Variants of a minibinder against a HIRAN domain protein

The target is a HIRAN domain-containing protein from Methanobacteriaceae, possibly a single domain of it. The binding site spans several strands and their neighboring loops.

Target sequence: MVKNEKFITVICFNKFHGKKIFKIGSILKLVKEPDNAYDAEAIRIEMRYAGKVGYLANSVKTVVRGTMSAGRVYDKINDEAAYAQVKFISNENVIARILEEEEIKDLKRDPESDLNFI

Starting binder, 67 residues: SEKEKRKELLEKLRRYFKNYKYPEQMVEIIADQLSLGNTQFEVEGERFIIDDFKFYKIIGGKKYLID

Predicted structure:
């Protein structure tokens, strides 16, 4: 397993816009939410045009094996936002990969990339 | 046996995804999804179904066995 592959599980989307808003390639903004009343390690997920669309999973019952929990991600991202891209969608799960800085630079070369607007 | 069928299925998944950018992690994710009953999934714009330990690709709404 490649140690720098940082996949994450998206949850709570039914409280916002549902699963259908997510497509393979969708760009997600990951924002720390330290004042969250339910989880001090909460990381909310935002999309262009939609705002908040879910949260990163942070429990053994919600984190898909092979992905990192929000608590594991929290310490690895800067106080600024991190970004992820949806790579896998199943019946009940949406899974994305955290983008490395070079990948973000490559994607931003397209001025219409969602990364330039979230 | 189901153990043998599962082992054969996992080998097919590894073979199919060997050239995917993150092959071992993708197979681990798929295997976990199967254990949770999520037998339909999409990766890289392609749709798949696993049914009775058989691995299918969906093209035009039809199942095609991946052997």
């Amino acid at each position: 397993m490649v140690k720098n592959e940082k996949f994450i599980t998206v949850i709570c989307f039914n409280k916002f816009h549902g699963k259908k808003i997510f497509k393979i390639g969708s760009i997600l903004k990951l924002v720390k939410e330290p004042d969250n009343a339910y989880d001090a390690e909460a990381i909310r997920i935002e999309m262009r045009y939609a705002g908040k669309v879910g949260y990163l999973a942070n429990s053994v019952k919600t984190v898909v094996r092979g992905t990192m929990s929000a608590g594991r991600v929290y310490d690895k991202i800067n106080d600024e936002a991190a970004y992820a891209q949806v790579k896998f969608i199943s019946n009940e799960n949406v899974i994305a990969r955290i983008l490395e800085e070079e990948e973000i630079k490559d994607l931003k070369r397209d001025p219409e990339s969602d990364l330039n607007f979230i | 046996s189901e153990k043998e069928k599962r082992k054969e299925l996992l080998e097919k998944l590894r073979r199919y995804f060997k050239n995917y950018k993150y092959p071992e992690q993708m197979v681990e994710i798929i295997a976990d999804q199967l254990s949770l009953g999520n037998t339909q999934f999409e990766v890289e714009g392609e749709r798949f179904i696993i049914d009775d330990f058989k691995f299918y690709k969906i093209i035009g709404g039809k199942k095609y066995l991946i052997d």

At the outset, the binder's second helix lies across target Phe7, Phe88, Ile95 and the Val64 to Thr67 loop, while its first strand runs beside target Ile89 to Asn91. All structures and binding outcomes here are computed, not measured. Each candidate is one mutation of the incumbent, the best design so far.

1. With glutamine 25 to isoleucine, in the second helix, the binder's predicted hold on the target is weaker. Gln25 hydrogen bonds to the backbone of target Glu5 and Gly66 and rests against Phe7. Isoleucine's side chain cannot make those bonds, a plausible cause, though the variant's placement is uncertain.

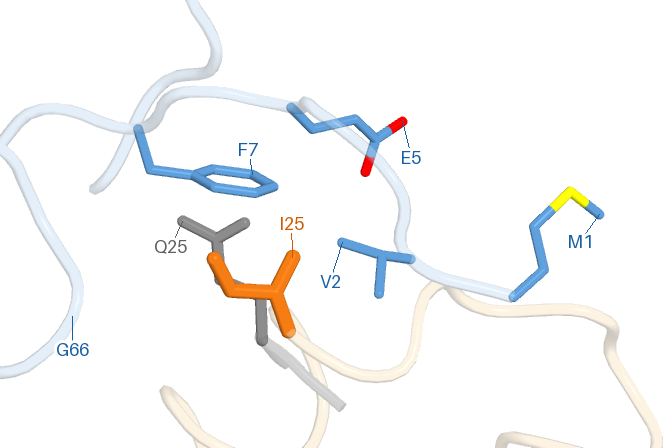
Glutamine 25 to isoleucine, with the old side chain gray, the new one orange, and target residues including Glu5, Phe7 and Gly66 blue. The close-ups each come from a single predicted structure, whose polar contacts are dashed; only those that persist from model to model count as bonds in the text.

2. The computed interface for phenylalanine 41 to glutamine, in the first strand, is worse than the incumbent's. The ring of Phe41 lies against target Phe88 and Ser90. No reliable complex emerges with glutamine, which probably covers that surface poorly.

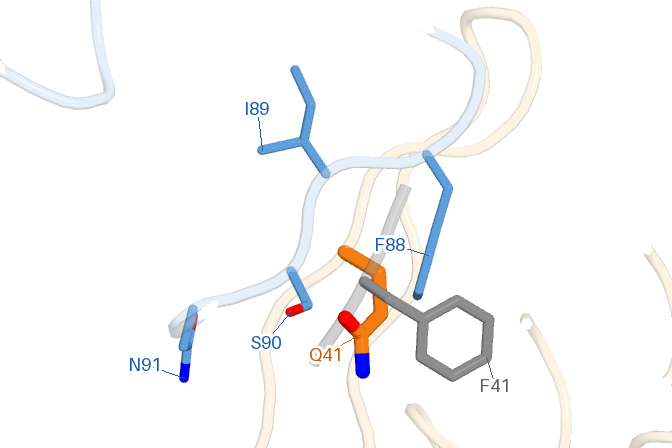
Phenylalanine 41 to glutamine, beside target Phe88 and Ser90.

3. Modeling phenylalanine 41 to lysine suggests poorer binding. Again the binder cannot be placed with confidence. A flexible, charged chain is presumably a poor substitute for a ring next to target Phe88.

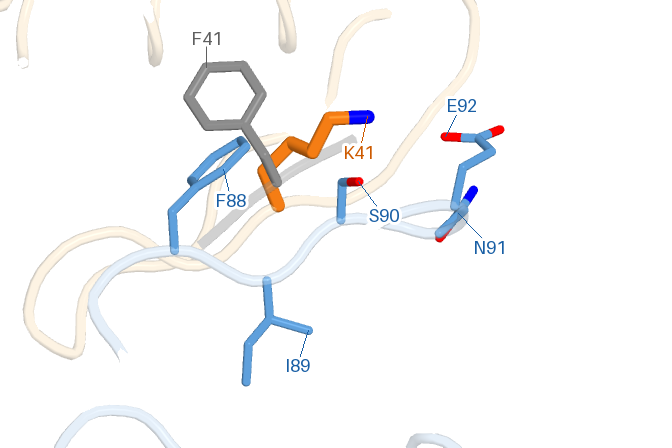
Phenylalanine 41 to lysine, with target Phe88, Ser90 and Glu92.

4. The model suggests that tyrosine 22 to aspartate, in the loop before the second helix, loosens binding. Tyr22 contacts target Glu5, Phe7 and Arg97, hydrogen bonding to the arginine. Aspartate may be too short to replace this, although its own contacts are unresolved.

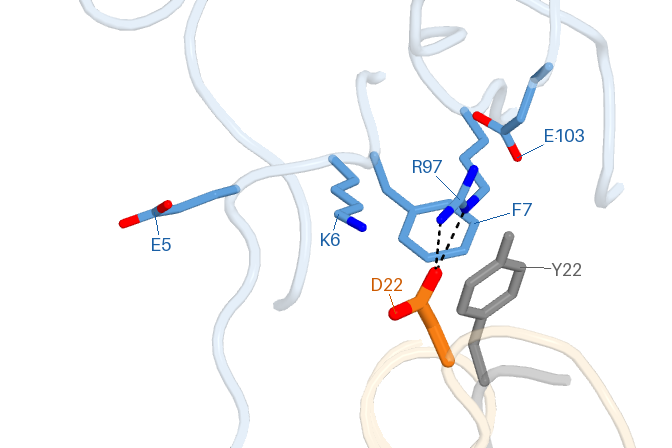
Tyrosine 22 to aspartate, near target Glu5, Phe7 and Arg97.

5. In the tyrosine 22 to glutamate variant, the expected hold is also weaker. Glutamate reaches farther and could in principle pair with target Arg97, but no dependable arrangement appears. In this background, its charge does not seem to compensate for the ring.

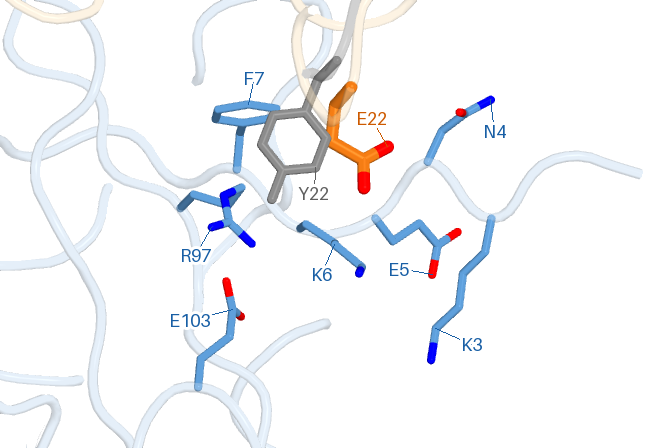
Tyrosine 22 to glutamate, with target Glu5, Phe7 and Arg97.

6. The predicted interface for glutamine 25 to glutamate is worse than the incumbent's. The shape is similar, but glutamate lacks the amide that can donate hydrogen bonds to the target backbone. Isoleucine lacks it too, so this reading fits both candidates, though neither gives a trustworthy structure.

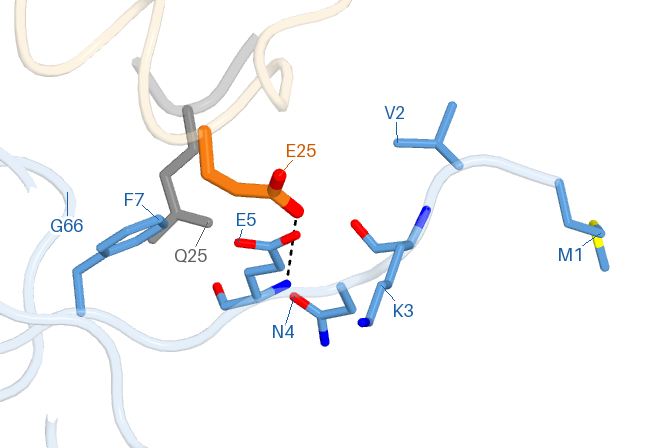
Glutamine 25 to glutamate, near target Glu5, Phe7 and Gly66.

7. Modeling alanine 31 to aspartate, in the second helix, suggests better binding. Ala31 has no consistent partner, whereas Asp31 forms a salt bridge with target Arg65. The new charge pair apparently outweighs the loss of packing between binder Val43 and target Phe88. This candidate becomes the incumbent.

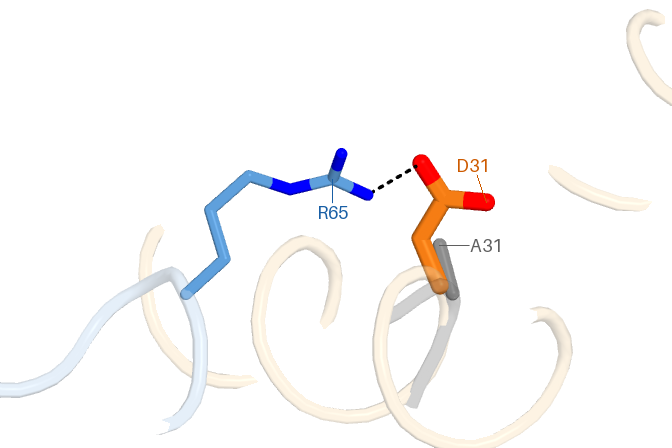
Alanine 31 to aspartate, with target Arg65.

8. The calculation suggests that isoleucine 29 to asparagine, in the second helix, greatly loosens binding. Ile29 sits among target Phe7, Gly66, Thr67, Phe88 and Ile95. The variant has no well-defined placement, perhaps because burying a polar amide in this largely hydrophobic patch is costly.

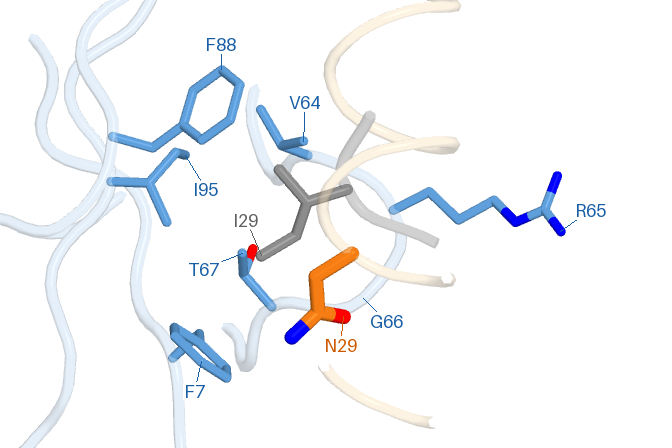
Isoleucine 29 to asparagine, among target Phe7, Phe88 and Ile95.

9. With valine 43 to serine, in the first strand, the predicted hold is weaker. Val43 only grazes target Ile24, Lys87 and Phe88, while Ser43 hydrogen bonds to the backbone of Lys87. Even light hydrophobic cover may be worth more here than that bond.

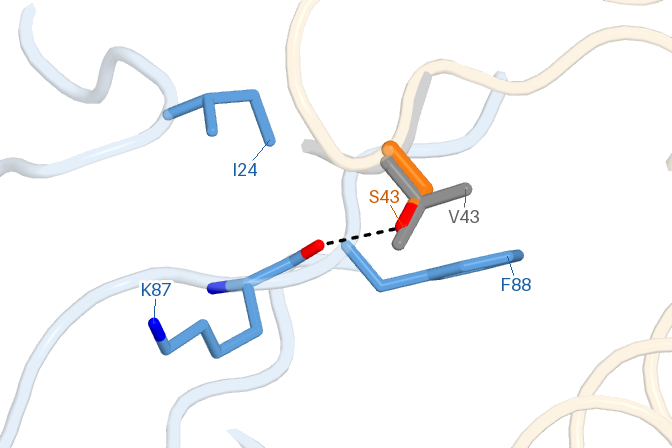
Valine 43 to serine, near target Ile24, Lys87 and Phe88.

10. The computed interface for tyrosine 22 to glutamate, now alongside Asp31, is about equal to the incumbent's. Tyr22 here contacts target Asn4, Phe7 and Arg97; Glu22 keeps Phe7 and forms a salt bridge with Arg97. Binder Glu44 also pairs with target Lys87, while some contacts with Phe88 and Asn91 disappear. The contrast with candidate 5 suggests that background matters. Tyr22 stays.

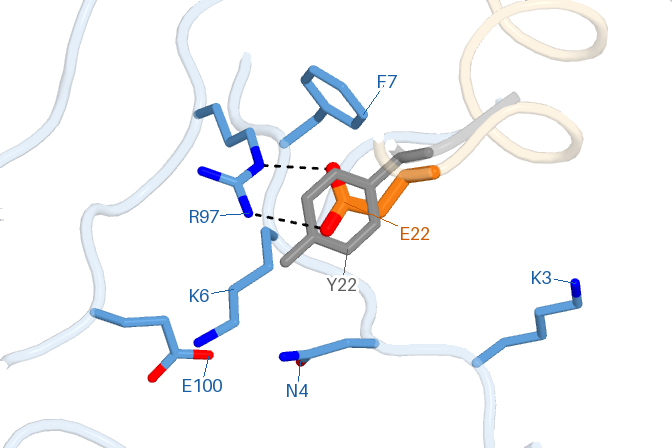
Tyrosine 22 to glutamate, beside target Asn4, Phe7 and Arg97.

11. Modeling isoleucine 30 to valine, in the second helix, suggests essentially unchanged binding. Both side chains reach target Phe88, so the extra carbon seems dispensable. Nearby, binder Pro23 gains contacts as Lys21 loses its salt bridge to target Glu103. Ile30 is retained.

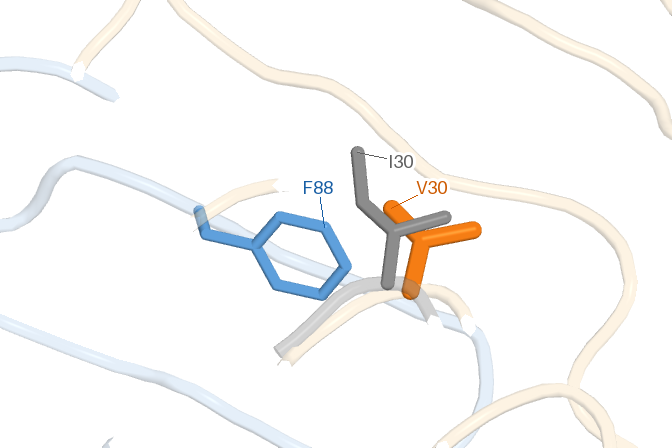
Isoleucine 30 to valine, with target Phe88.

12. The modeled complex suggests that leucine 36 to glutamine, late in the second helix, greatly tightens binding. Leu36 merely brushes target Asn93, and Gln36 has no stable contact, so local contacts do not explain the gain. Elsewhere, binder Ile29 reaches target Val64 and binder Val43 regains target Phe88, while binder Asp32 loses its hydrogen bond to the target Arg65 backbone. Gln36 is carried forward with Asp31.

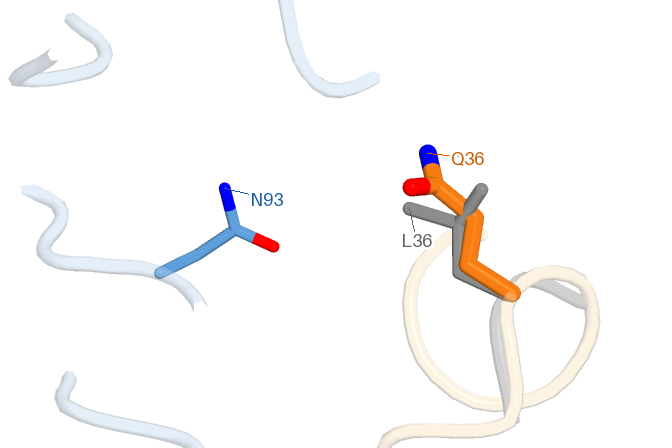
Leucine 36 to glutamine, with target Asn93.

13. In the isoleucine 29 to threonine variant, the predicted hold is much weaker. Threonine keeps target Phe88 but loses Phe7, Val64, Gly66, Thr67 and Ile95. Although branched like isoleucine, it appears too small and polar to fill the patch.

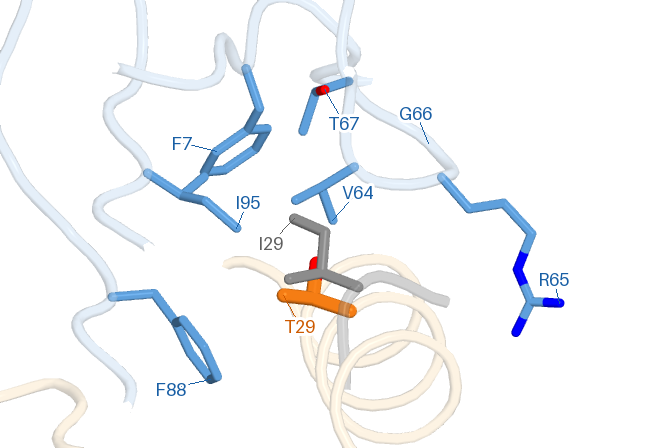
Isoleucine 29 to threonine, among target Phe7, Val64, Phe88 and Ile95.

14. The computed interface for isoleucine 29 to glutamine is far worse than the incumbent's. This longer polar side chain yields no convincing complex. Together with asparagine and threonine, it points to a need for hydrophobic bulk against target Phe7, Phe88 and Ile95.

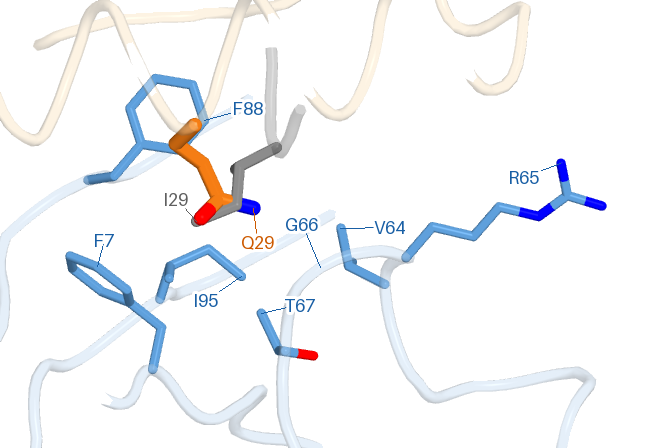
Isoleucine 29 to glutamine, among target Phe7, Phe88 and Ile95.

15. Modeling glutamate 28 to tryptophan, in the second helix, suggests poorer binding. Glu28 lies against target Arg65 and Gly66, whereas Trp28 only skims Arg65. Binder Ile29 also loses target Val64 and Gly66, so the bulky ring may disturb how the helix meets this loop.

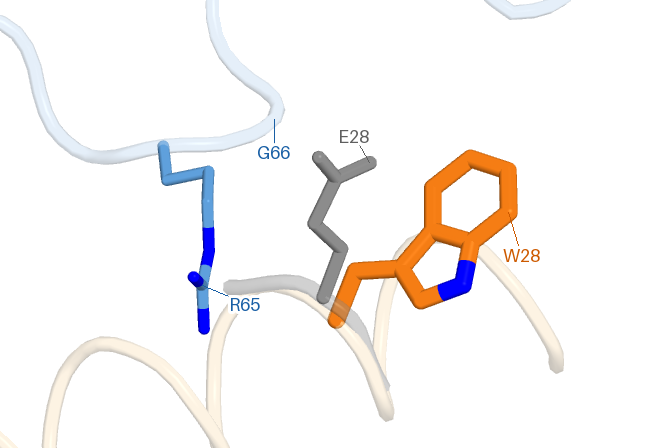
Glutamate 28 to tryptophan, beside target Arg65 and Gly66.

16. The modeled complex suggests that glutamine 36 to methionine loosens binding. Like leucine, methionine makes marginal contact with target Asn93, and a new salt bridge from binder Asp32 to target Arg65 does not rescue it. Both hydrophobic residues trail glutamine, hinting that this position prefers a polar side chain.

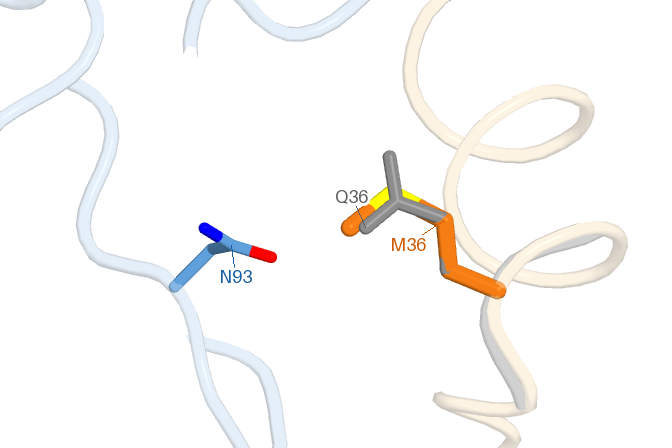
Glutamine 36 to methionine, with target Asn93.

17. With glutamine 33 to asparagine, in the second helix, the predicted hold is stronger. Both amides contact target Phe88 and hydrogen bond to Ser90 and Asn93. Binder Gln36 now bonds to target Asn93 in place of binder Asn38, and binder Asp32 recovers its bond to the target Arg65 backbone. The shorter side chain may let the helix settle better. This candidate becomes the incumbent.

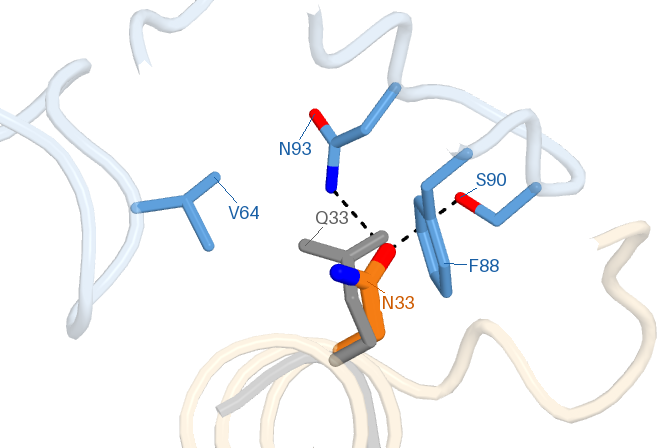
Glutamine 33 to asparagine, near target Phe88, Ser90 and Asn93.

18. The predicted interface for glutamine 40 to glutamate, in the first strand, roughly matches the incumbent's. Either residue hydrogen bonds to target Asn91 through its own backbone, which probably explains the tolerance. Gln40 stays.

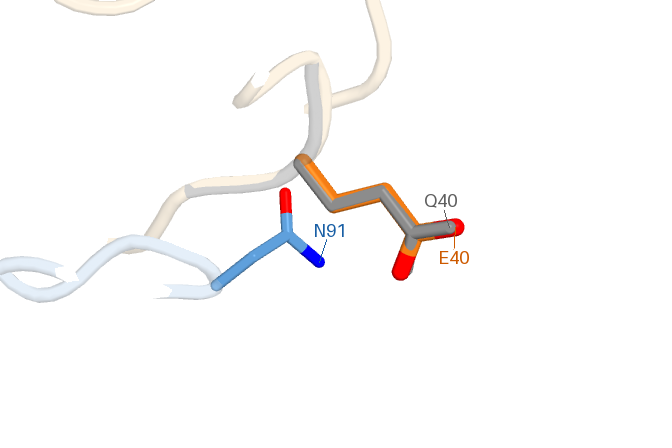
Glutamine 40 to glutamate, with target Asn91.

19. Modeling phenylalanine 41 to threonine suggests much poorer binding. Thr41 still meets target Phe88 but not Ser90, and binder Met26 loses its contact with that phenylalanine. A new backbone hydrogen bond between binder Glu44 and target Lys87 apparently cannot make up for the missing ring.

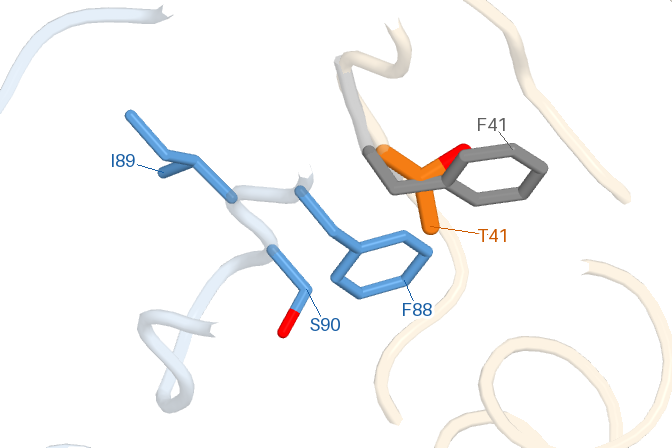
Phenylalanine 41 to threonine, beside target Phe88, Ile89 and Ser90.

The best design overall is candidate 17, combining alanine 31 to aspartate, leucine 36 to glutamine and glutamine 33 to asparagine. Its interface is modeled with confidence, and its predicted binding is far better than the starting binder's.

Final sequence: SEKEKRKELLEKLRRYFKNYKYPEQMVEIIDDNLSQGNTQFEVEGERFIIDDFKFYKIIGGKKYLID

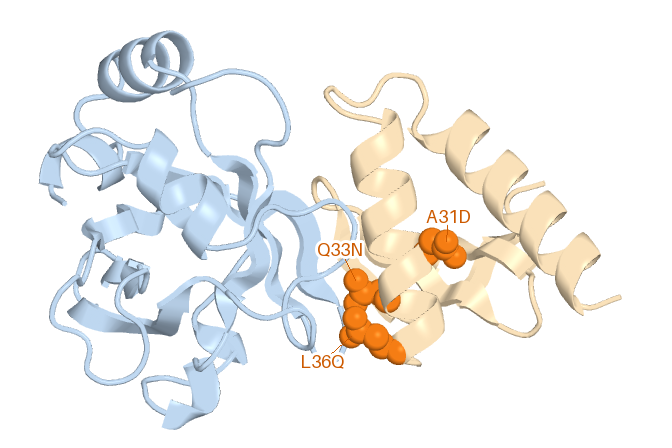
The final complex, with the target pale blue, the binder pale orange and side chains that differ from the start as orange spheres.

The predictions favor a hydrophobic center around target Phe88. Binder Ile29 spans the patch from Phe7 to Phe88, and Phe41 adds a ring against Phe88 and Ser90. Met26, Val43 and either isoleucine or valine at position 30 support them.

Around that center, the models favor binder aspartate 31 opposite target Arg65, and asparagine 33 and glutamine 36 near target Asn93. Glutamine does best of those tried at binder position 25, and tyrosine is the safer choice at 22. The binder's first strand pairs with target Ile89 and Asn91 through its backbone, and position 40 accepts glutamine or glutamate. The changes predicted to cost binding, and so to avoid, are polar replacements at binder positions 29, 41 and 43, loss of the amide at 25, tryptophan at 28, and hydrophobic side chains at 36.